Q: A tryptophan sits among nonpolar side chains on the strands of this site. What protein does it belong to, and what is meant to bind there?

A: The target is a DUF1934 family protein from Mycoplasma nasistruthionis, possibly just one domain of it, and the binder is a 93-residue minibinder. All structures and outcomes here are computed, with predicted interface scores standing in for measured affinities.

Q: Here is the target sequence: MNNKIKFKSVFTTLHDNKQQIIQFDAPLTIEEYPEEGFKQLIFNEPKLNQKNIIELYDNKAIFYTDNTTVELLQEGFGDVTINLTVPNNPNPIVMNWFTKVQEFTVSSNYLNFKYQMYSDKDTEAHTEFDLQIEIYQTEAN

And here is the starting binder: SVRQDVLNILKGLVDFEKKDEVKPKPEPPKAPFVKSLRKEIAKNKDYSEETKKEADEVLKKVQEELEKNPGEDILDAVKKAYDLTPDEIKYLQ

This is the structural model for those sequences.
Amino acid sequence: MNNKIKFKSVFTTLHDNKQQIIQFDAPLTIEEYPEEGFKQLIFNEPKLNQKNIIELYDNKAIFYTDNTTVELLQEGFGDVTINLTVPNNPNPIVMNWFTKVQEFTVSSNYLNFKYQMYSDKDTEAHTEFDLQIEIYQTEAN
Amino acid sequence: SVRQDVLNILKGLVDFEKKDEVKPKPEPPKAPFVKSLRKEIAKNKDYSEETKKEADEVLKKVQEELEKNPGEDILDAVKKAYDLTPDEIKYLQ
Repeated sequence: MNNKIKFKSVFTTLHDNKQQIIQFDAPLTIEEYPEEGFKQLIFNEPKLNQKNIIELYDNKAIFYTDNTTVELLQEGFGDVTINLTVPNNPNPIVMNWFTKVQEFTVSSNYLNFKYQMYSDKDTEAHTEFDLQIEIYQTEAN
Repeated sequence: SVRQDVLNILKGLVDFEKKDEVKPKPEPPKAPFVKSLRKEIAKNKDYSEETKKEADEVLKKVQEELEKNPGEDILDAVKKAYDLTPDEIKYLQ
């Protein structure tokens, strides 16, 4: 059996309430780390073939890509790290943003994260995300 | 030079958008992203004060343009905010 991920993200820019939807299916690799208390969902975004890793715990999820790390905590603010690479500068410019989760659902075949993103904890959120992930299987070759 | 340093910052910004154009994960709205970049450049130790000043002036205009037109490509906003030669536009593309 081959694992697949169905990924759907609806994100809303809160200043004008405009929405965008990103949705795709992709092959999925699942790596279990029960001694450390997490598992990893590994897949490539199909348009850019960009590697994505979702690291799942019972009470948090951490999303990794090449240039960003997004932490979703069931309670409190999560950290976002964004790296901007500039030509002829060996040091990336690092931006630190924050998340606040409003819905956190983790089960064996379904994930739902509703969260807001902030550039500064003391300001209003600029973006809201509703992320729905399904894990399903297809027949092997 | 100061101008080349500013162009390199703008290139990084334009390239970040292209690399991350279609993302299933958190994508920051463009104007808040530019605002955060201005703050980090002001604190940066790698650039001269002259570069920081010119970069901030350009990025402020870029941020304002993206606030007016949130769906606009960053390169188009940069073209409106900075008087670029044809070769410089090609470099950013």

How do they meet?

A: The binder's first helix touches target P87 and L84, a proline-rich loop crosses the strands, and the second helix covers target I93, M95 and the tryptophan, W97. Every mutation is in the binder, and each mutant is compared with the parent sequence, the best design so far.

Q: What does L37->K do?

A: Predicted affinity falls sharply. L37, in the second helix, packs against target L84 and I93, whereas the lysine mutant has no reliable pose. Placing a charge against that nonpolar patch is probably costly.

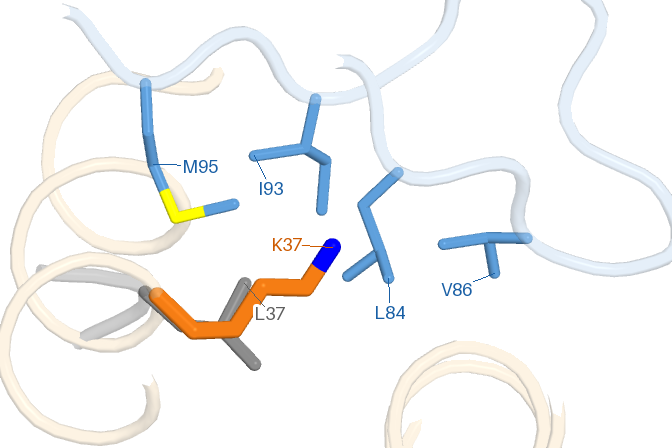
L37->K overlaid on the parent pose near target L84, I93 and M95, with the old side chain gray, the new one orange and target residues blue. Here and below, any dashes link polar atoms that lie close in one sampled model; only those that persist from model to model count as bonds in the text.

Q: And P24->N with L37->D?

A: This mutant is far inferior by the score and cannot be placed confidently. The loop's P24 originally rests on target F7 and E45. Another charge at 37 could explain the result, but the asparagine's share is unknown.

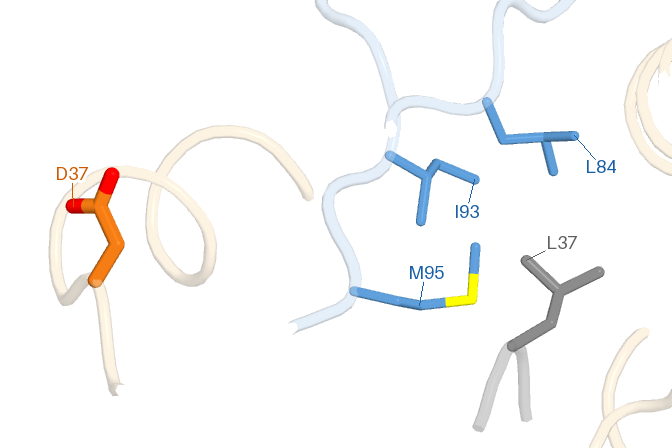
L37->D overlaid on the parent pose near target L84, I93 and M95.

Q: What about P26->V, S36->E and D46->N?

A: Predicted binding is essentially unchanged. In the loop, valine keeps proline's contact with target V70 but loses Y115 and F129. Glutamate at 36 trades a hydrogen bond to target W97 for one to S119, and N46 loses aspartate's bond to target N91. New contacts from binder V22 and P24 may compensate.

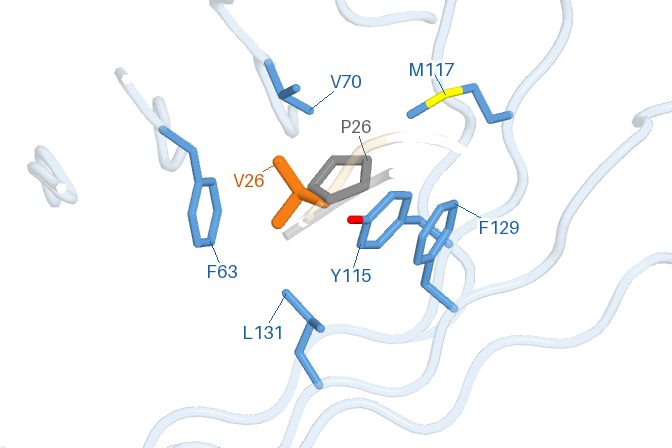
P26->V with target V70, Y115 and F129.

Q: Take K11->W, E40->M and N44->L together.

A: Predicted affinity holds about level. Tryptophan lies on target P87 as lysine did. M40 keeps target I93 but loses M95, and L44 adds a contact with I93. The extra nonpolar surface brings no net benefit.

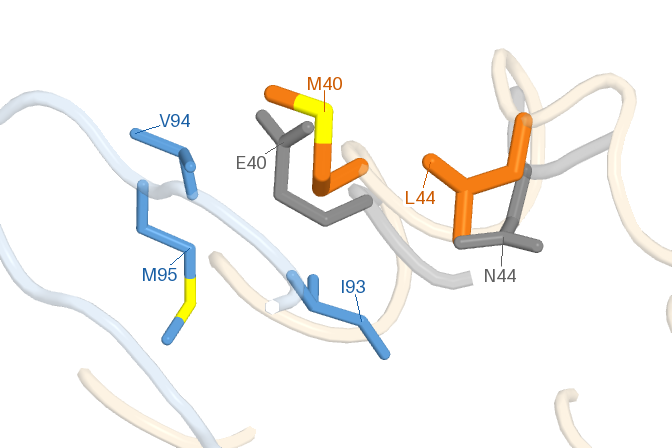
E40->M and N44->L beside target I93, V94 and M95.

Q: How does F33->Y fare?

A: It underperforms in silico. F33, in the second helix, contacts target I82, L84, M95 and W97, while tyrosine keeps only the last two. Its hydroxyl probably suits this nonpolar pocket poorly.

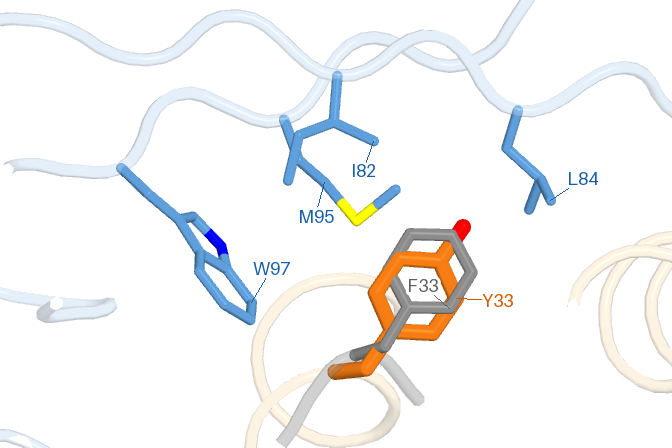
F33->Y among target I82, L84, M95 and W97.

Q: What happens with K11->N and L37->E?

A: Predicted binding is greatly reduced. No dependable pose remains to show whether N11 keeps lysine's contact with target P87. The mutations are not separated, but the result fits the idea that charge at 37 is unwelcome beside target L84 and I93.

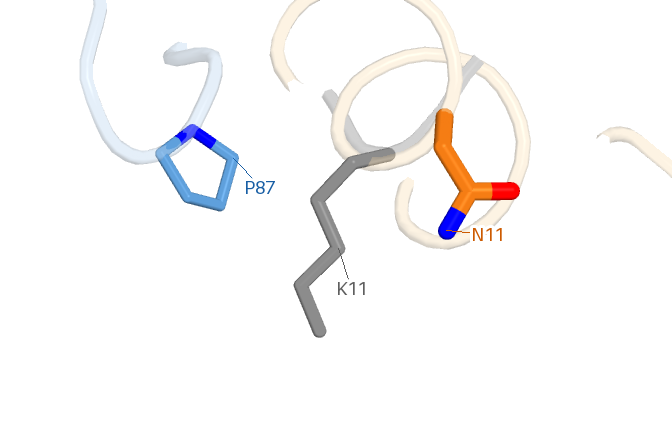
K11->N near target P87.

Q: And K23->R with F33->M?

A: The pair is about equal to the parent sequence by the score. Loop position 23 shifts from grazing target I22 and Q50 to grazing T65 and D66. Methionine loses target I82 and L84 just as tyrosine did, so those losses alone do not decide the outcome. Its flexible, nonpolar chain may be easier to accommodate.

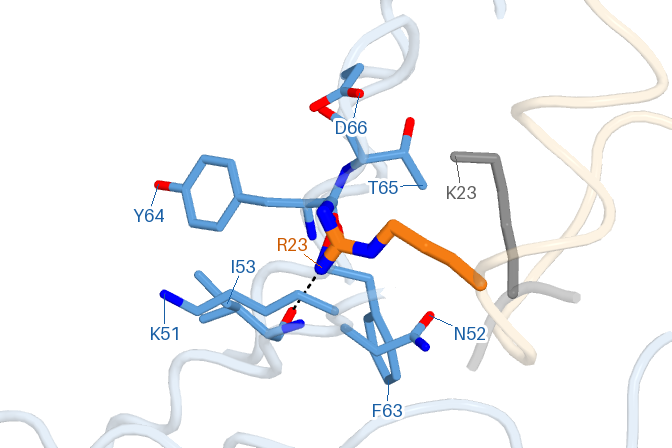
K23->R near target T65 and D66, with the old binder overlaid on the new pose.

Q: What comes of V22->Y and K25->Q?

A: The mutant outperforms in silico and becomes the parent sequence. Tyrosine, at the end of the first helix, adds target E45 to valine's contact with K47. Where K25 only skimmed the surface, glutamine packs on target F63 and V70 and hydrogen-bonds to Y115. A neutral amide plausibly suits these nonpolar neighbours better, though either mutation could be responsible.

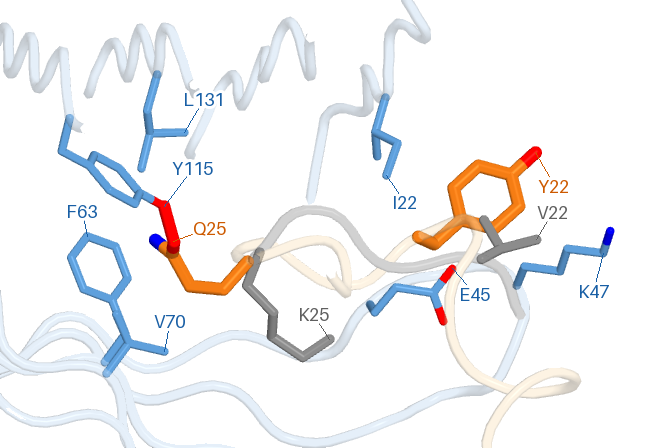
V22->Y and K25->Q with target E45, K47, F63, V70 and Y115.

Q: What does E21->T change?

A: Predicted affinity barely moves. This first-helix glutamate forms a salt bridge with target K47, while threonine only brushes L48. The bridge appears dispensable, perhaps because water competes for both charges.

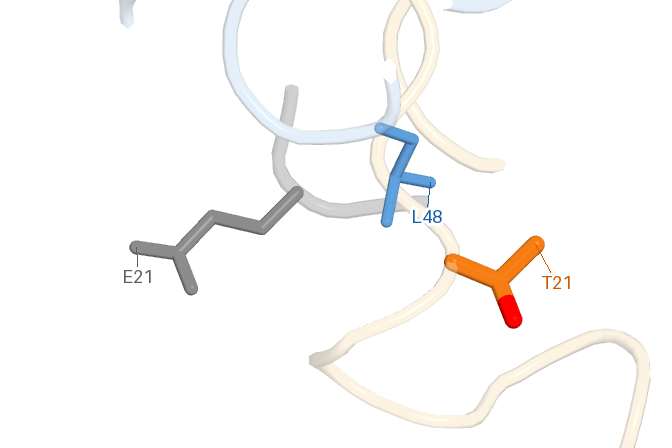
E21->T near target L48, with the old binder overlaid on the new pose.

Q: And Y22->R?

A: Predicted binding is about the same. Arginine keeps target K47 and exchanges E45 for L48. Its long chain may pack in place of the ring, so an aromatic residue does not seem essential.

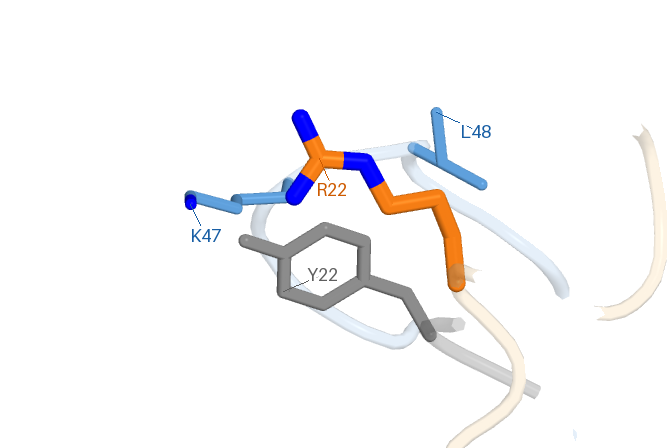
Y22->R beside target K47 and L48, with the old binder overlaid on the new pose.

Q: What about S36->P?

A: It is predicted to destabilize the complex severely. Proline still touches target W97, but loses serine's hydrogen bond to it and the packing on M95. The earlier glutamate mutant lost both without a net penalty, so distortion of the second helix by proline is the likelier cause.

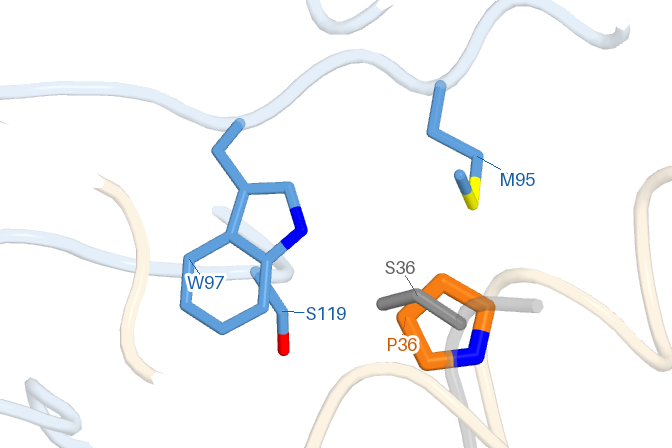
S36->P with target M95, W97 and S119.

Q: How does E27->R compare?

A: Predicted affinity rises, and the mutation is carried forward. Glutamate has no steady contact, and arginine only grazes target F129, so direct contacts explain little. The charge reversal may help the loop settle, since binder K19 gains a salt bridge to target D66 and binder K23 engages target T65 and T68.

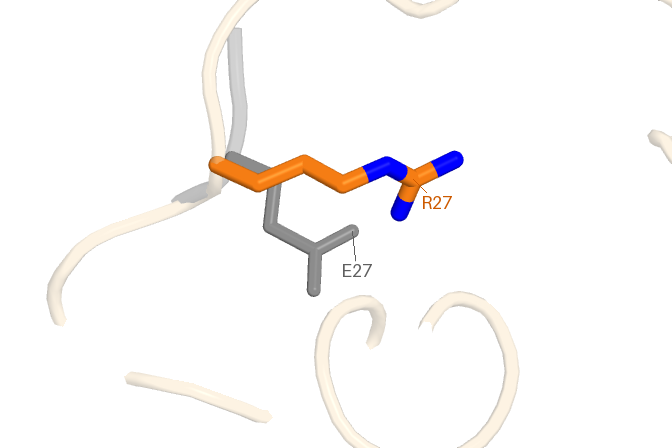
E27->R, with no target residue close enough to be drawn.

Q: What do Y22->F and F33->A do?

A: Together they underperform badly in silico. F22 keeps target K47 and L48 but loses E45. Alanine gives up target I82, L84 and M95, touching only W97, and binder L37 loses target L84. Since position 22 accepted arginine, the emptied pocket at 33 is the stronger suspect.

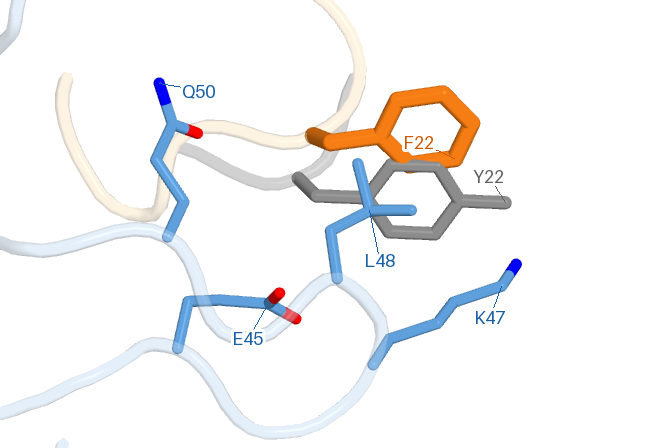
Y22->F with target E45, K47, L48 and Q50.

Q: And L13->F, E21->N and E40->L?

A: Predicted binding is reduced. Positions 13 and 21 remain in glancing contact with target L84 and I22, respectively. L40 packs more closely than glutamate on target I93 and M95, but binder F33 loses target I82. The contacts single out no cause.

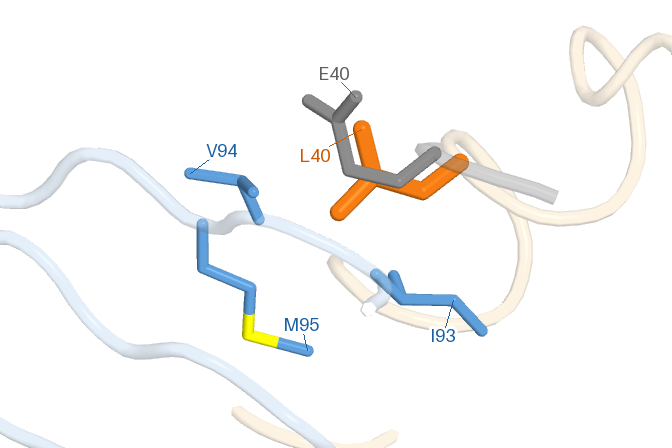
E40->L beside target I93, V94 and M95.

Q: What about N8->D, P26->S and P28->M?

A: This mutant is far superior by the score and becomes the parent sequence. D8, in the first helix, stays on target P87, with its hydrogen bond moving from that residue's backbone to N88. Serine gives up proline's packing on target F129, while M28 extends beyond target W97 to I82 and M117. Methionine may fill nonpolar space that proline cannot reach, but no mutation here is isolated.

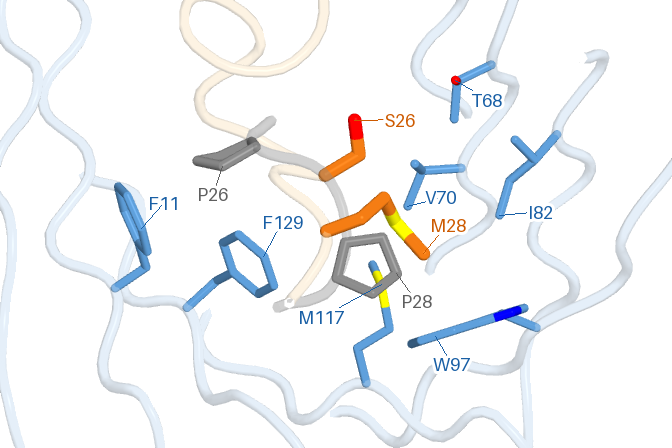
P26->S and P28->M with target I82, W97, M117 and F129.

Q: What does P24->L do?

A: It is inferior by the score. Leucine keeps proline's packing on target F7 and I22 and its backbone hydrogen bond to S9, and adds target F24. However, binder K19 loses its bond to target Q50, and binder K23 loses its bonds to target T65 and D66. Proline's rigidity probably keeps these neighbours aligned.

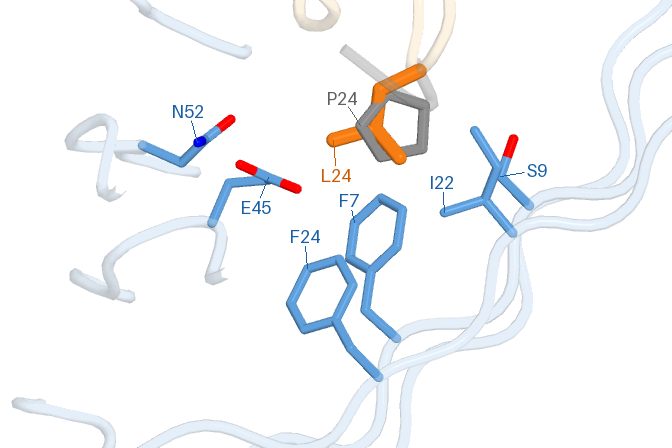
P24->L with target F7, S9, I22 and F24.

Q: And Y22->E, S26->V and R27->S?

A: Predicted affinity drops steeply. E22 forms a salt bridge with target K47 but sits close to the like-charged E45. V26 packs on target T68, V70 and M117, which serine only brushed. S27 keeps target F11 but loses the hydrogen bond that arginine now makes to Q20. Repulsion and lost polar contacts may both contribute.

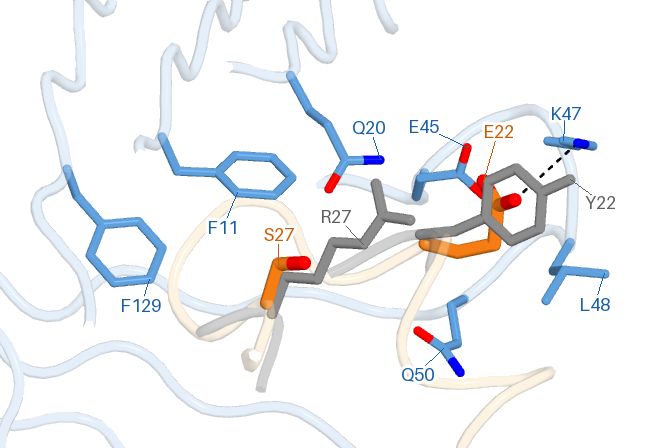
Y22->E and R27->S with target F11, Q20, E45 and K47.

Q: How do P24->I and Y47->K fare?

A: They are predicted to destabilize the complex. Isoleucine keeps target F7 and S9, trading I22 for F24 and F43. The binder's new loop lysine preserves tyrosine's hydrogen bond to target N89. As with leucine at 24, bonds to target Q50 and T65 disappear, again suggesting that proline organizes this stretch.

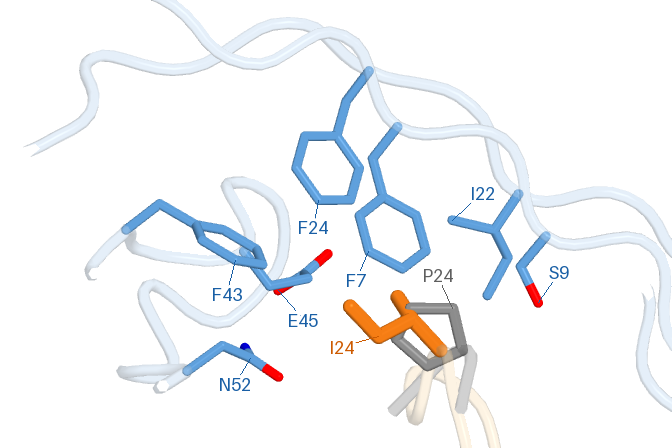
P24->I with target F7, I22, F24 and F43.

Q: What about G12->I with S26->I?

A: The mutant underperforms in silico. I12 packs on target L84 and V86, where glycine made only light contact, and I26 adds packing from target V70 across to W97. Yet binder D8 loses its bond to target N88, and binder F16 loses target N67 and I82. The added bulk may displace the first helix.

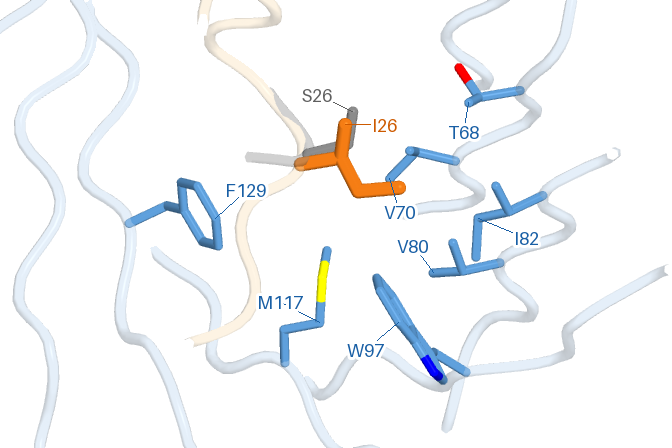
S26->I with target T68, V70, I82, W97 and M117.

Q: Which design is best overall?

A: The one carrying N8->D, V22->Y, K25->Q, P26->S, E27->R and P28->M. Its predicted binding is greatly improved over the start, and its modelled interface is confident.

Its sequence is: SVRQDVLDILKGLVDFEKKDEYKPQSRMPKAPFVKSLRKEIAKNKDYSEETKKEADEVLKKVQEELEKNPGEDILDAVKKAYDLTPDEIKYLQ

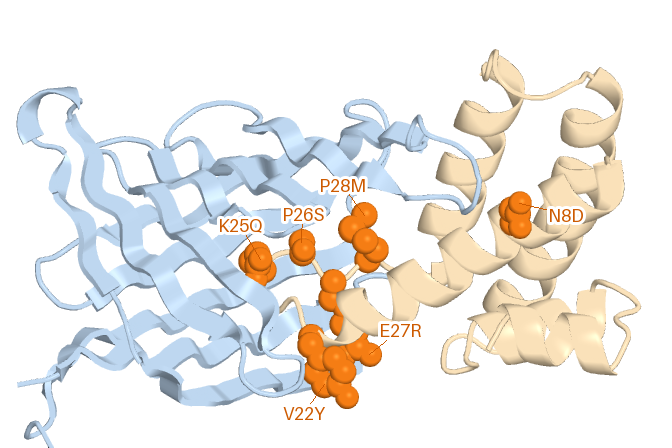
The whole final complex, with the target pale blue, the binder pale orange and side chains that differ from the start as orange spheres.

Q: What does this target want from a binder?

A: The predictions favor nonpolar cover for target I82, L84, I93, M95 and W97, supplied by binder F16, M28, F33 and L37. They favor leucine over a charge at 37, and a large nonpolar residue at 33, with a helix-compatible residue at 36.

In the loop, they favor proline at 24, arginine at 27, and binder K19 and K23 facing target D66. Tyrosine or arginine suits 22. D8, Q25, S26 and M28 are supported only in combination with other mutations.

They argue against tyrosine at 33 and proline at 36 and, less certainly, against alanine at 33 and glutamate at 22. Extra hydrophobic bulk at 12, 24, 26 or 40 brings no predicted gain in these mutants, and often comes at the expense of contacts nearby.